Designing an antibody Fv against a Legionellales DUF1840 domain-containing protein

Target, the DUF1840 domain-containing protein from Legionellales: MITFSSDAYENISYFSDVAKSLLSLMGHSGTVPGAFKAAEVPHALSSLQQGLGQDKNKTSPYPQDNDDESEPQIGLAKRAIPLINMLQAAIKKNCDVMWS

Starting Fv (each chain numbered sequentially; H: marks heavy, L: light, and target residues have no prefix): VH: QVQLVQSGAEVKKPGSSVKVSCKASGGTFSRYYYGWVRQAPGQGLEWVGSVALREGIWNYARKFQGRVTITADKSSNIAYMELTSLRFEDTAVYYCARYRRRIVKKGGGRESLFMAVWGQGTTVTVSS VL: QSALTQPPSASGSPGQSVTISCTGTYNYIGPNAFVSWYQQHAGKVPKLMIFEDSKRPSGVPDRFSGSKSGNTASLTVSGLQAEDEADYYCSSTESGTTITVFGGGTKLTVL

This is the structural model for those sequences.
């Protein structure tokens, strides 16, 4: 379990593999604990949103693409919603985002 | 037919911990979302934290500063809320609730969540 | 401090209508959010009365109605009866999350 926190938002916990996938999309190595300083958060958010969009645009060539589209990577965009909201709130309030 | 049955009342000392259980009747425990709401004597309802079990996402009220942990035992259909470093102000009735989740087709499939089923409540008293 | 603001009390005589307001920020009340209302009689567990701003669960009388405009949600109880005397809470869950907030509650008195 990895918990994201910010003075701007309620805490969010994920399974470690999900959190590390999200950190990777934000351009972070996924080391725990860690932080984005307030000045870094806009770029992290932009990277996350771009990474989630690129993953959805790439379709598997396998005949079960609809089933694969419901796999964890497609579900990753939905799982990311609370973290995206935290990052947006942190930008507005100029707060750091941390995880542990 | 879903019922949420909570563990019995607890009296705890400051600085200790409490773990409240919430047993869900009915078959598909791990596909539902569960929330914990407390109510101090004479006060209103206060959200403590929630879990989307299927998605593996926990949300916690920031005011508890990491003192709350929500867990679930899928084999027994029991959700748990543990509150640590108890203070006198944590004296309350603690409710578990199960969300109903609906996808609202108009407007791009927005998600609607509301607490449709409530447990009977567990009184936690923090006293020296 | 509650993220949703309700009046602390409301009152009406039997047969009259009473409206309870709930105001909040965009992410809890705005056009992409859904508001629920809960009734709680003294010493009892909360009961869902309204979901998705204006929908009633099965078994809730149609004299309970909900509406939402701008950053304000409203619960209206028409044909007020003595059994309607209770505390009423508005609530919202942030879209795409399980983050849930409650209003401070309104004590409805039937005169």
């Amino acid at each position: 379990m990895i918990t994201f926190s910010s003075d701007a938002y309620e805490n969010i916990s994920y399974f470690s593999d999900v959190a590390k996938s999200l950190l990777s999309l934000m351009g972070h190595s996924g080391t725990v604990p860690g932080a984005f300083k307030a000045a870094e958060v806009p770029h992290a958010l932009s990277s996350l949103q771009q990474g989630l969009g690129q993953d959805k645009n790439k379709t598997s060539p396998y005949p079960q693409d609809n089933d694969d589209e419901s796999e964890p990577q497609i579900g990753l965009a939905k799982r990311a919603i609370p973290l995206i909201n935290m990052l947006q709130a942190a930008i507005k309030k100029n707060c750091d985002v941390m995880w542990s | 037919q879903v019922q949420l049955v909570q563990s019995g009342a607890e009296v705890k000392k400051p600085g200790s911990s409490v773990k409240v259980s919430c047993k869900a009747s009915g078959g598909t425990f791990s596909r539902y979302y569960y929330g914990w709401v407390r109510q101090a004597p004479g006060q209103g309802l206060e959200w403590v934290g929630s879990v989307a079990l299927r998605e593996g996402i926990w949300n916690y009220a920031r005011k508890f500063q990491g003192r709350v942990t929500i867990t679930a035992d899928k084999s027994s259909n029991i959700a748990y809320m543990e509150l640590t470093s108890l203070r006198f102000e944590d004296t309350a009735v603690y409710y578990c609730a199960r969300y109903r989740r609906r996808i609202v087709k108009k407007g791009g499939g927005r998600e609607s969540l509301f607490m449709a089923v409530w447990g009977q409540g567990t009184t936690v008293t923090v006293s020296s | 401090q509650s993220a949703l603001t309700q009046p602390p009390s409301a009152s009406g005589s039997p047969g009259q209508s009473v409206t309870i307001s709930c105001t909040g920020t965009y992410n809890y009340i705005g056009p992409n959010a859904f508001v629920s209302w809960y009734q709680q009689h003294a010493g009892k567990v909360p009961k869902l009365m309204i979901f998705e701003d204006s929908k009633r669960p099965s078994g809730v009388p149609d004299r309970f109605s909900g509406s939402k405009s701008g950053n304000t949600a409203s619960l209206t109880v028409s044909g007020l009866q003595a059994e309607d005397e209770a505390d009423y809470y508005c609530s919202s869950t942030e879209s795409g999350t399980t983050i849930t907030v409650f209003g401070g509650g309104t004590k409805l008195t039937v005169l």

All structures and effects on binding described here are computed rather than measured.

1. What does lysine in place of H:Asn59 do to the starting Fv, which serves as the reference? Prediction: Binding is much weaker. This CDR-H2 asparagine grazes Asn11, Ile12 and Pro82, and the variant cannot be placed reliably on the target. A long, charged side chain may not fit here.

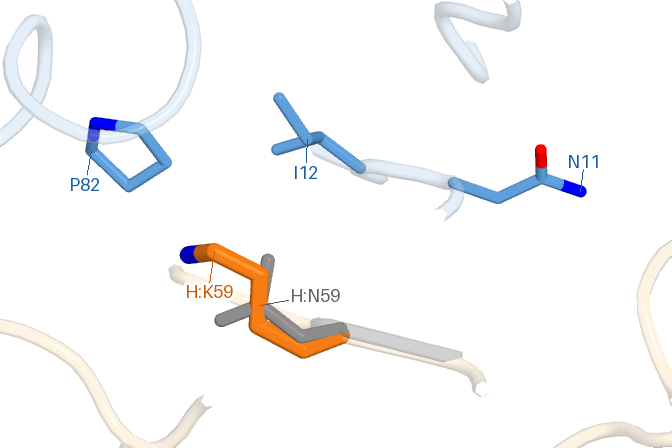
Lysine (orange) in place of H:Asn59 (gray), overlaid on the reference pose, with target residues Asn11, Ile12 and Pro82 in blue. Throughout, dashed lines are the polar contacts of just the one model drawn; the description keeps to bonds found in a majority of the models.

2. How does arginine in place of L:Thr97 fare? Prediction: Affinity is far lower. The threonine, in CDR-L3, rests against Pro82 on a target helix. Arginine is perhaps too large for that spot, though the variant's position is too uncertain to tell.

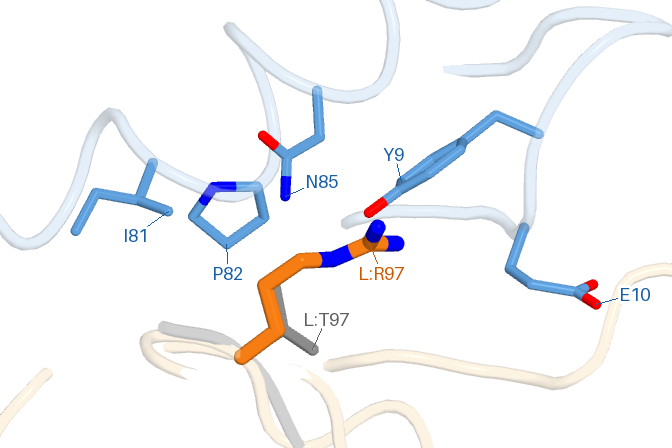
Arginine in place of L:Thr97, overlaid on the reference pose near Ile81, Pro82 and Asn85.

3. What about arginine in place of H:Ile57? Prediction: The variant binds much more weakly. Isoleucine in CDR-H2 lies against Tyr14 and Arg79, whereas arginine yields no trustworthy complex. Replacing a hydrophobic contact with a positive charge beside Arg79 is a likely cause.

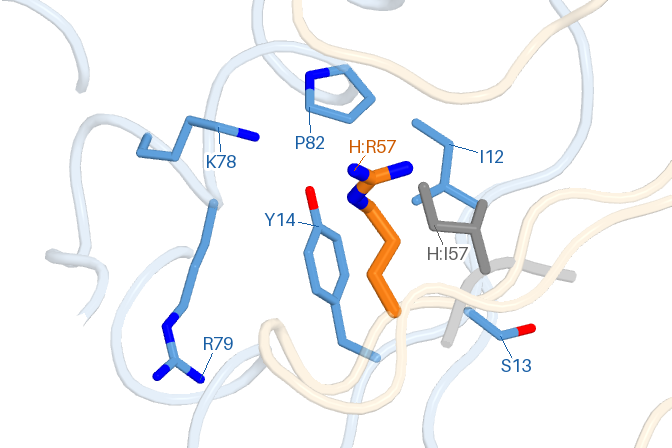
Arginine in place of H:Ile57, with Tyr14, Lys78, Arg79 and Pro82.

4. What happens with lysine in place of L:Gly96? Prediction: Affinity is much lower. This CDR-L3 glycine only brushes Ile81 and Pro82, and the variant's binding mode is unresolved. Lysine might crowd these nonpolar residues or be repelled by nearby Lys78.

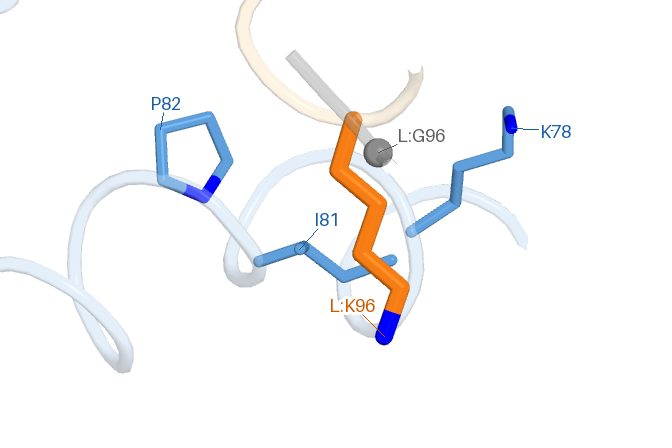
Lysine in place of L:Gly96, overlaid on the reference pose beside Lys78, Ile81 and Pro82.

5. How does proline in place of L:Ile99 affect binding? Prediction: It is far weaker. The isoleucine, also in CDR-L3, sits against Tyr9 and Glu10. Proline gives no dependable arrangement, possibly because it cannot supply the same packing.

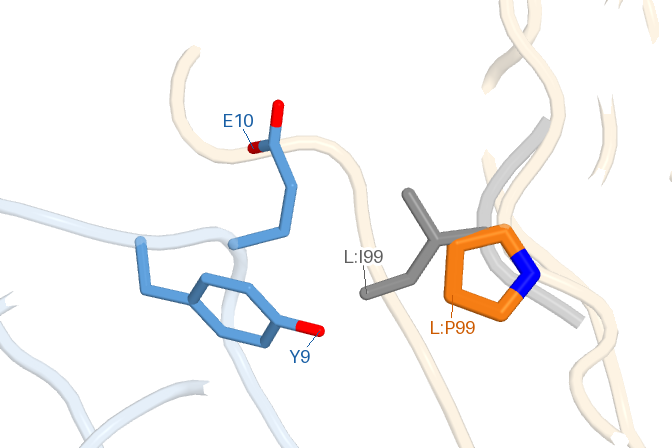
Proline in place of L:Ile99, overlaid on the reference pose with Tyr9 and Glu10.

6. And lysine in place of L:Ile99? Prediction: Affinity is again much lower. Lysine could in principle pair with Glu10, but no reliable complex emerges. An opposite charge seems a poor substitute for isoleucine's nonpolar surface.

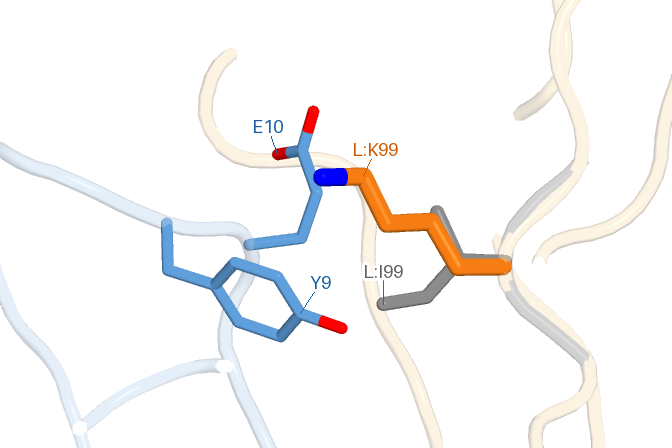
Lysine in place of L:Ile99, overlaid on the reference pose with Tyr9 and Glu10.

7. What does phenylalanine in place of L:Ile99 do? Prediction: Binding is much weaker, and the starting Fv remains the reference. The variant's contacts cannot be established. Since a hydrophobic ring fails along with proline and lysine, the surface at Tyr9 and Glu10 probably needs isoleucine's size and branched shape.

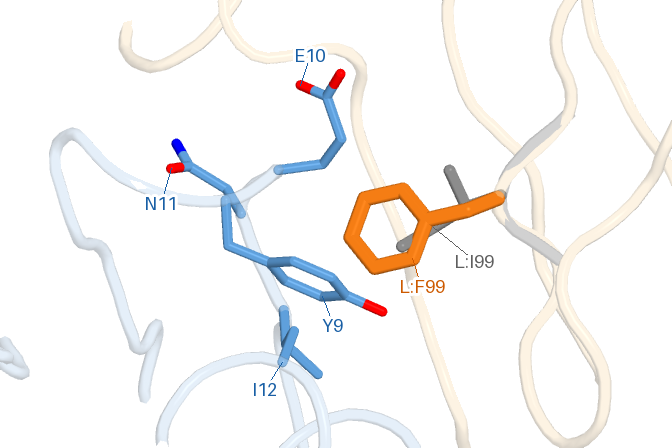
Phenylalanine in place of L:Ile99, overlaid on the reference pose with Tyr9, Glu10, Asn11 and Ile12.

8. How does glutamate in place of H:Gly56 fare? Prediction: Affinity is much higher, and this variant becomes the reference. The CDR-H2 glycine only skims Ser13, Tyr14 and Phe15, while glutamate lies against Phe15 and forms a salt bridge with Arg79. Nearby, H:Arg54 gains contact with Ile74, and H:Glu55 with Lys78. Glutamate appears to suit both features of the site, offering methylene groups to the ring and a carboxylate to the positive charge.

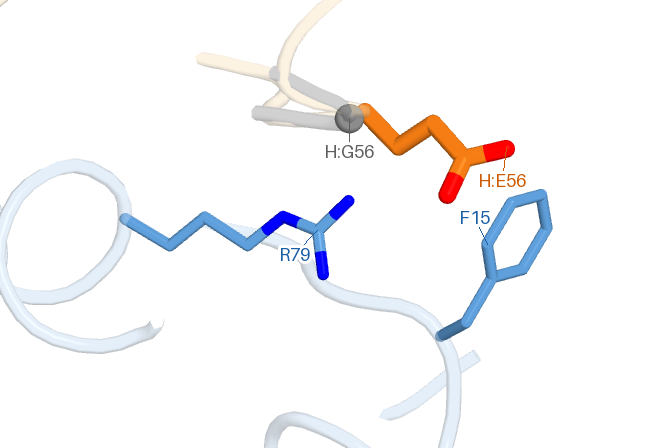
Glutamate in place of H:Gly56, with Phe15 and Arg79, the previous binder overlaid on the new pose.

9. What follows from serine in place of L:Glu94? Prediction: Binding is far weaker. This CDR-L3 glutamate leans on Tyr9 and hydrogen-bonds to both Tyr9 and Asn85. Serine hardly reaches Tyr9 and is presumably too short to bridge the pair. New contacts elsewhere, including a salt bridge from H:Glu55 to Lys78, do not compensate.

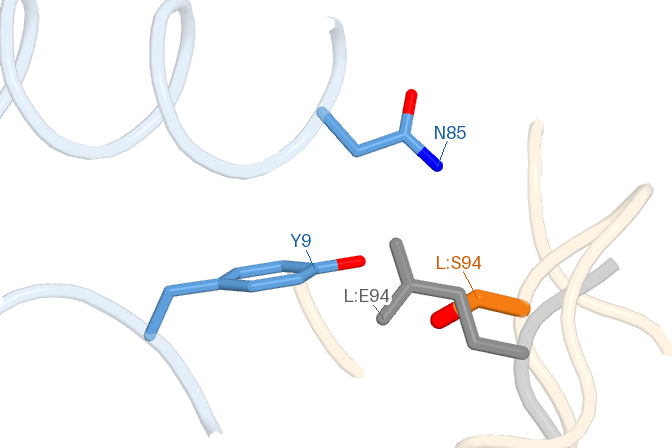
Serine in place of L:Glu94, with Tyr9 and Asn85.

10. What about threonine in place of H:Ile103? Prediction: Affinity is about the same, and the mutation is not kept. Isoleucine in CDR-H3 touches Pro63 and Asp65. With threonine, the backbone instead hydrogen-bonds to Asn66, and H:Tyr32 gains a hydrogen bond to Glu69. The gains and losses along this target loop may roughly cancel.

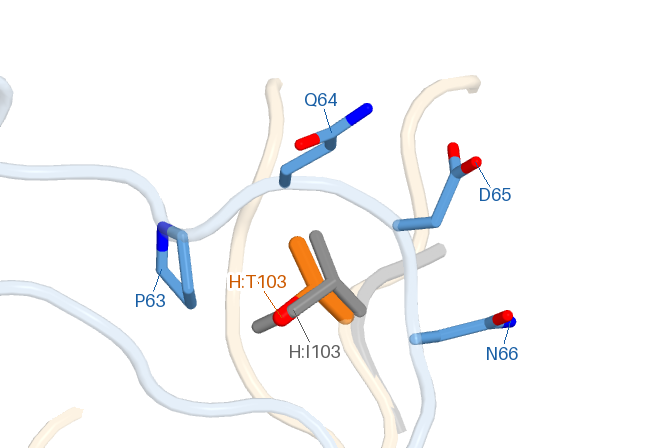
Threonine in place of H:Ile103, with Pro63, Gln64, Asp65 and Asn66.

11. How does leucine in place of H:Gly109 affect binding? Prediction: It is essentially unchanged, so the reference stands. The CDR-H3 glycine has no lasting contact, whereas leucine meets Ser60. H:Ile103 and H:Glu111 also settle against Tyr62, and H:Tyr32 bonds to Glu69. The contacts do not explain why these additions bring no benefit.

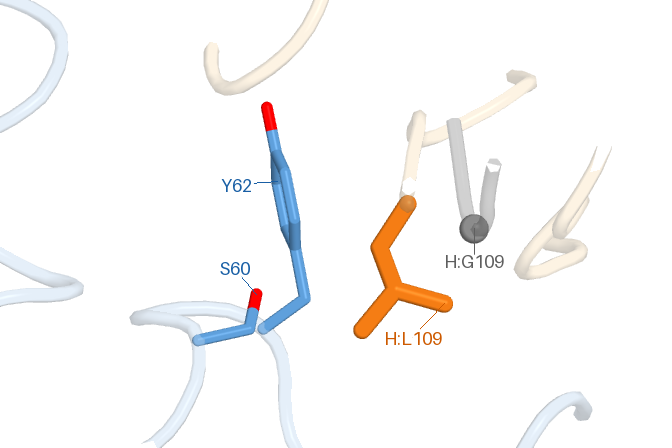
Leucine in place of H:Gly109, with Ser60 and Tyr62.

12. What happens with tryptophan in place of H:Arg101? Prediction: Binding is stronger, and the mutation is carried forward. In the reference, this CDR-H3 arginine makes only glancing contact with Pro63, Asp65, Asn66 and Asp67, without a salt bridge to either aspartate. Tryptophan packs against Pro63. Aromatic rings often pair well with proline, which plausibly accounts for the gain.

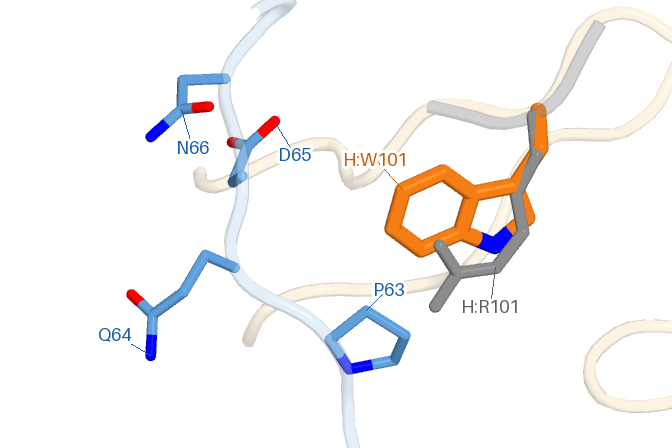
Tryptophan in place of H:Arg101, with Pro63, Gln64, Asp65 and Asn66.

13. What does aspartate in place of H:Glu55 do? Prediction: Affinity is lower, so glutamate stays. Both residues touch Ile74 and hydrogen-bond to Arg79 through the CDR-H2 backbone. Aspartate exchanges packing against Lys78 for a salt bridge with it, while H:Arg31 picks up Glu69 and Ser70. The longer side chain's packing may be worth more than the ion pair.

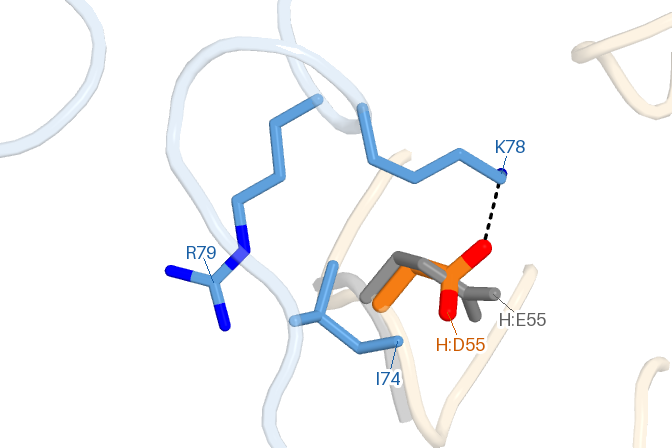
Aspartate in place of H:Glu55, with Ile74, Lys78 and Arg79.

14. How does threonine in place of H:Asn59 fare? Prediction: The variant binds more strongly and becomes the reference. Asparagine by now hydrogen-bonds to the backbone of Asn11, which threonine merely grazes. Elsewhere, H:Ile103 gains contact with Tyr62. These changes do not clearly explain the result, although the contrast with lysine suggests that a compact, uncharged residue suits the position.

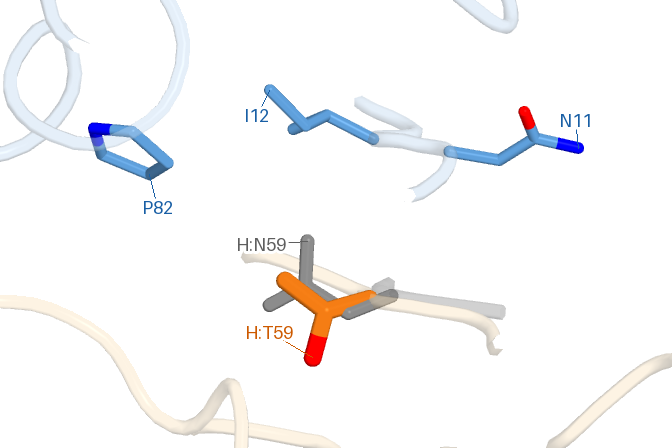
Threonine in place of H:Asn59, with Asn11, Ile12 and Pro82.

15. What follows from asparagine in place of H:Ile57? Prediction: Affinity is far lower. Isoleucine now nestles among Tyr14, Arg79 and Pro82. Asparagine keeps Tyr14 and hydrogen-bonds to the Arg79 backbone, but gives up the other packing. H:Glu55 also loses Ile74 and its backbone bond to Arg79, instead pairing with Lys78 and leaning on Arg79. Together with the arginine variant, this points to a need for a hydrophobic side chain.

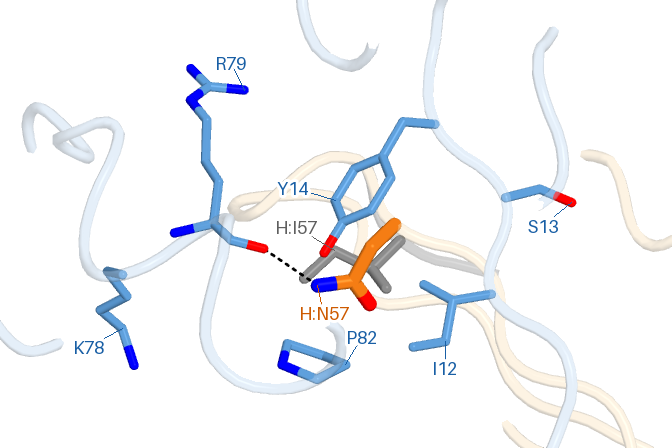
Asparagine in place of H:Ile57, with Tyr14, Lys78, Arg79 and Pro82.

16. What about lysine in place of L:Glu94? Prediction: Binding is much weaker, and the reference is retained. Lysine still lies on Tyr9 and adds a salt bridge with Glu10, but the hydrogen bonds to Tyr9 and Asn85 disappear. Glu10 also loses its contact with H:Trp47 and its bond to the H:Arg62 backbone. Serine and lysine both forfeit glutamate's hydrogen bonds, making that the likely common cause.

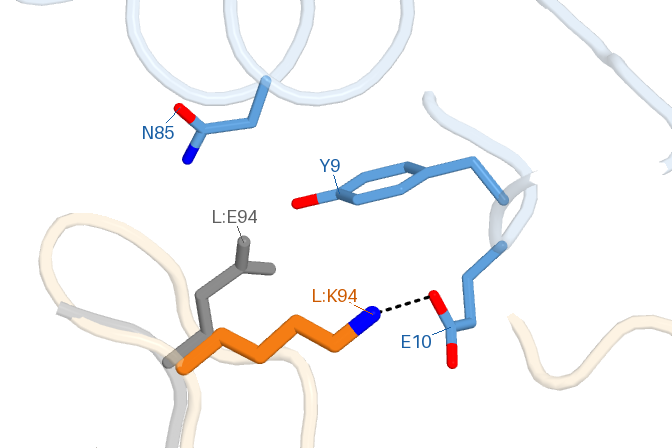
Lysine in place of L:Glu94, with Tyr9, Glu10 and Asn85.

The best design overall is variant 14, with far higher predicted affinity than the starting Fv. It carries glutamate in place of H:Gly56, threonine in place of H:Asn59 and tryptophan in place of H:Arg101, and its interface is modelled with confidence.

Final Fv: VH: QVQLVQSGAEVKKPGSSVKVSCKASGGTFSRYYYGWVRQAPGQGLEWVGSVALREEIWTYARKFQGRVTITADKSSNIAYMELTSLRFEDTAVYYCARYRWRIVKKGGGRESLFMAVWGQGTTVTVSS VL: QSALTQPPSASGSPGQSVTISCTGTYNYIGPNAFVSWYQQHAGKVPKLMIFEDSKRPSGVPDRFSGSKSGNTASLTVSGLQAEDEADYYCSSTESGTTITVFGGGTKLTVL

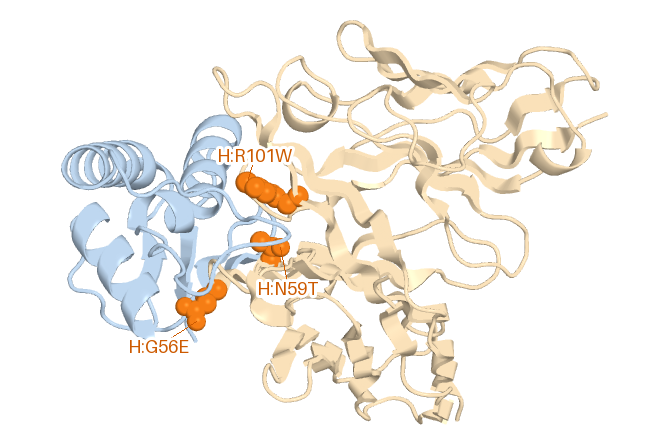
The final complex, with the target pale blue, the binder pale orange, and the side chains of H:Glu56, H:Thr59 and H:Trp101 as orange spheres.

What does this target want from a binder? The predictions favor an interface built around CDR-H2. H:Trp58 and the framework residue H:Tyr60 pair backbone to backbone with Ser13 and Asn11 on a target strand, and the tryptophan also covers Met1 and Phe15. Beside them, hydrophobic H:Ile57 fits among Tyr14, Arg79 and Pro82, the long acidic side chain of H:Glu56 engages Phe15 and Arg79, and a compact, neutral residue is preferred at H:Thr59. In CDR-H3, aromatic H:Trp101 meets Tyr62 and Pro63. Further salt bridges join H:Glu111 to Lys78, H:Arg62 to Asp7 and H:Arg31 to Glu71.

On the light chain, the predictions favor keeping CDR-L3 intact: a carboxylate at L:Glu94 that reaches Tyr9 and Asn85, branched L:Ile99 against Tyr9 and Glu10, and small L:Gly96 and L:Thr97 beside Pro82. They disfavor introducing lysine or arginine at those positions or at H:Ile57 and H:Thr59, making H:Ile57 polar, and shortening H:Glu55. A new salt bridge or hydrogen bond does not raise predicted affinity in these variants when it displaces existing packing or hydrogen bonds.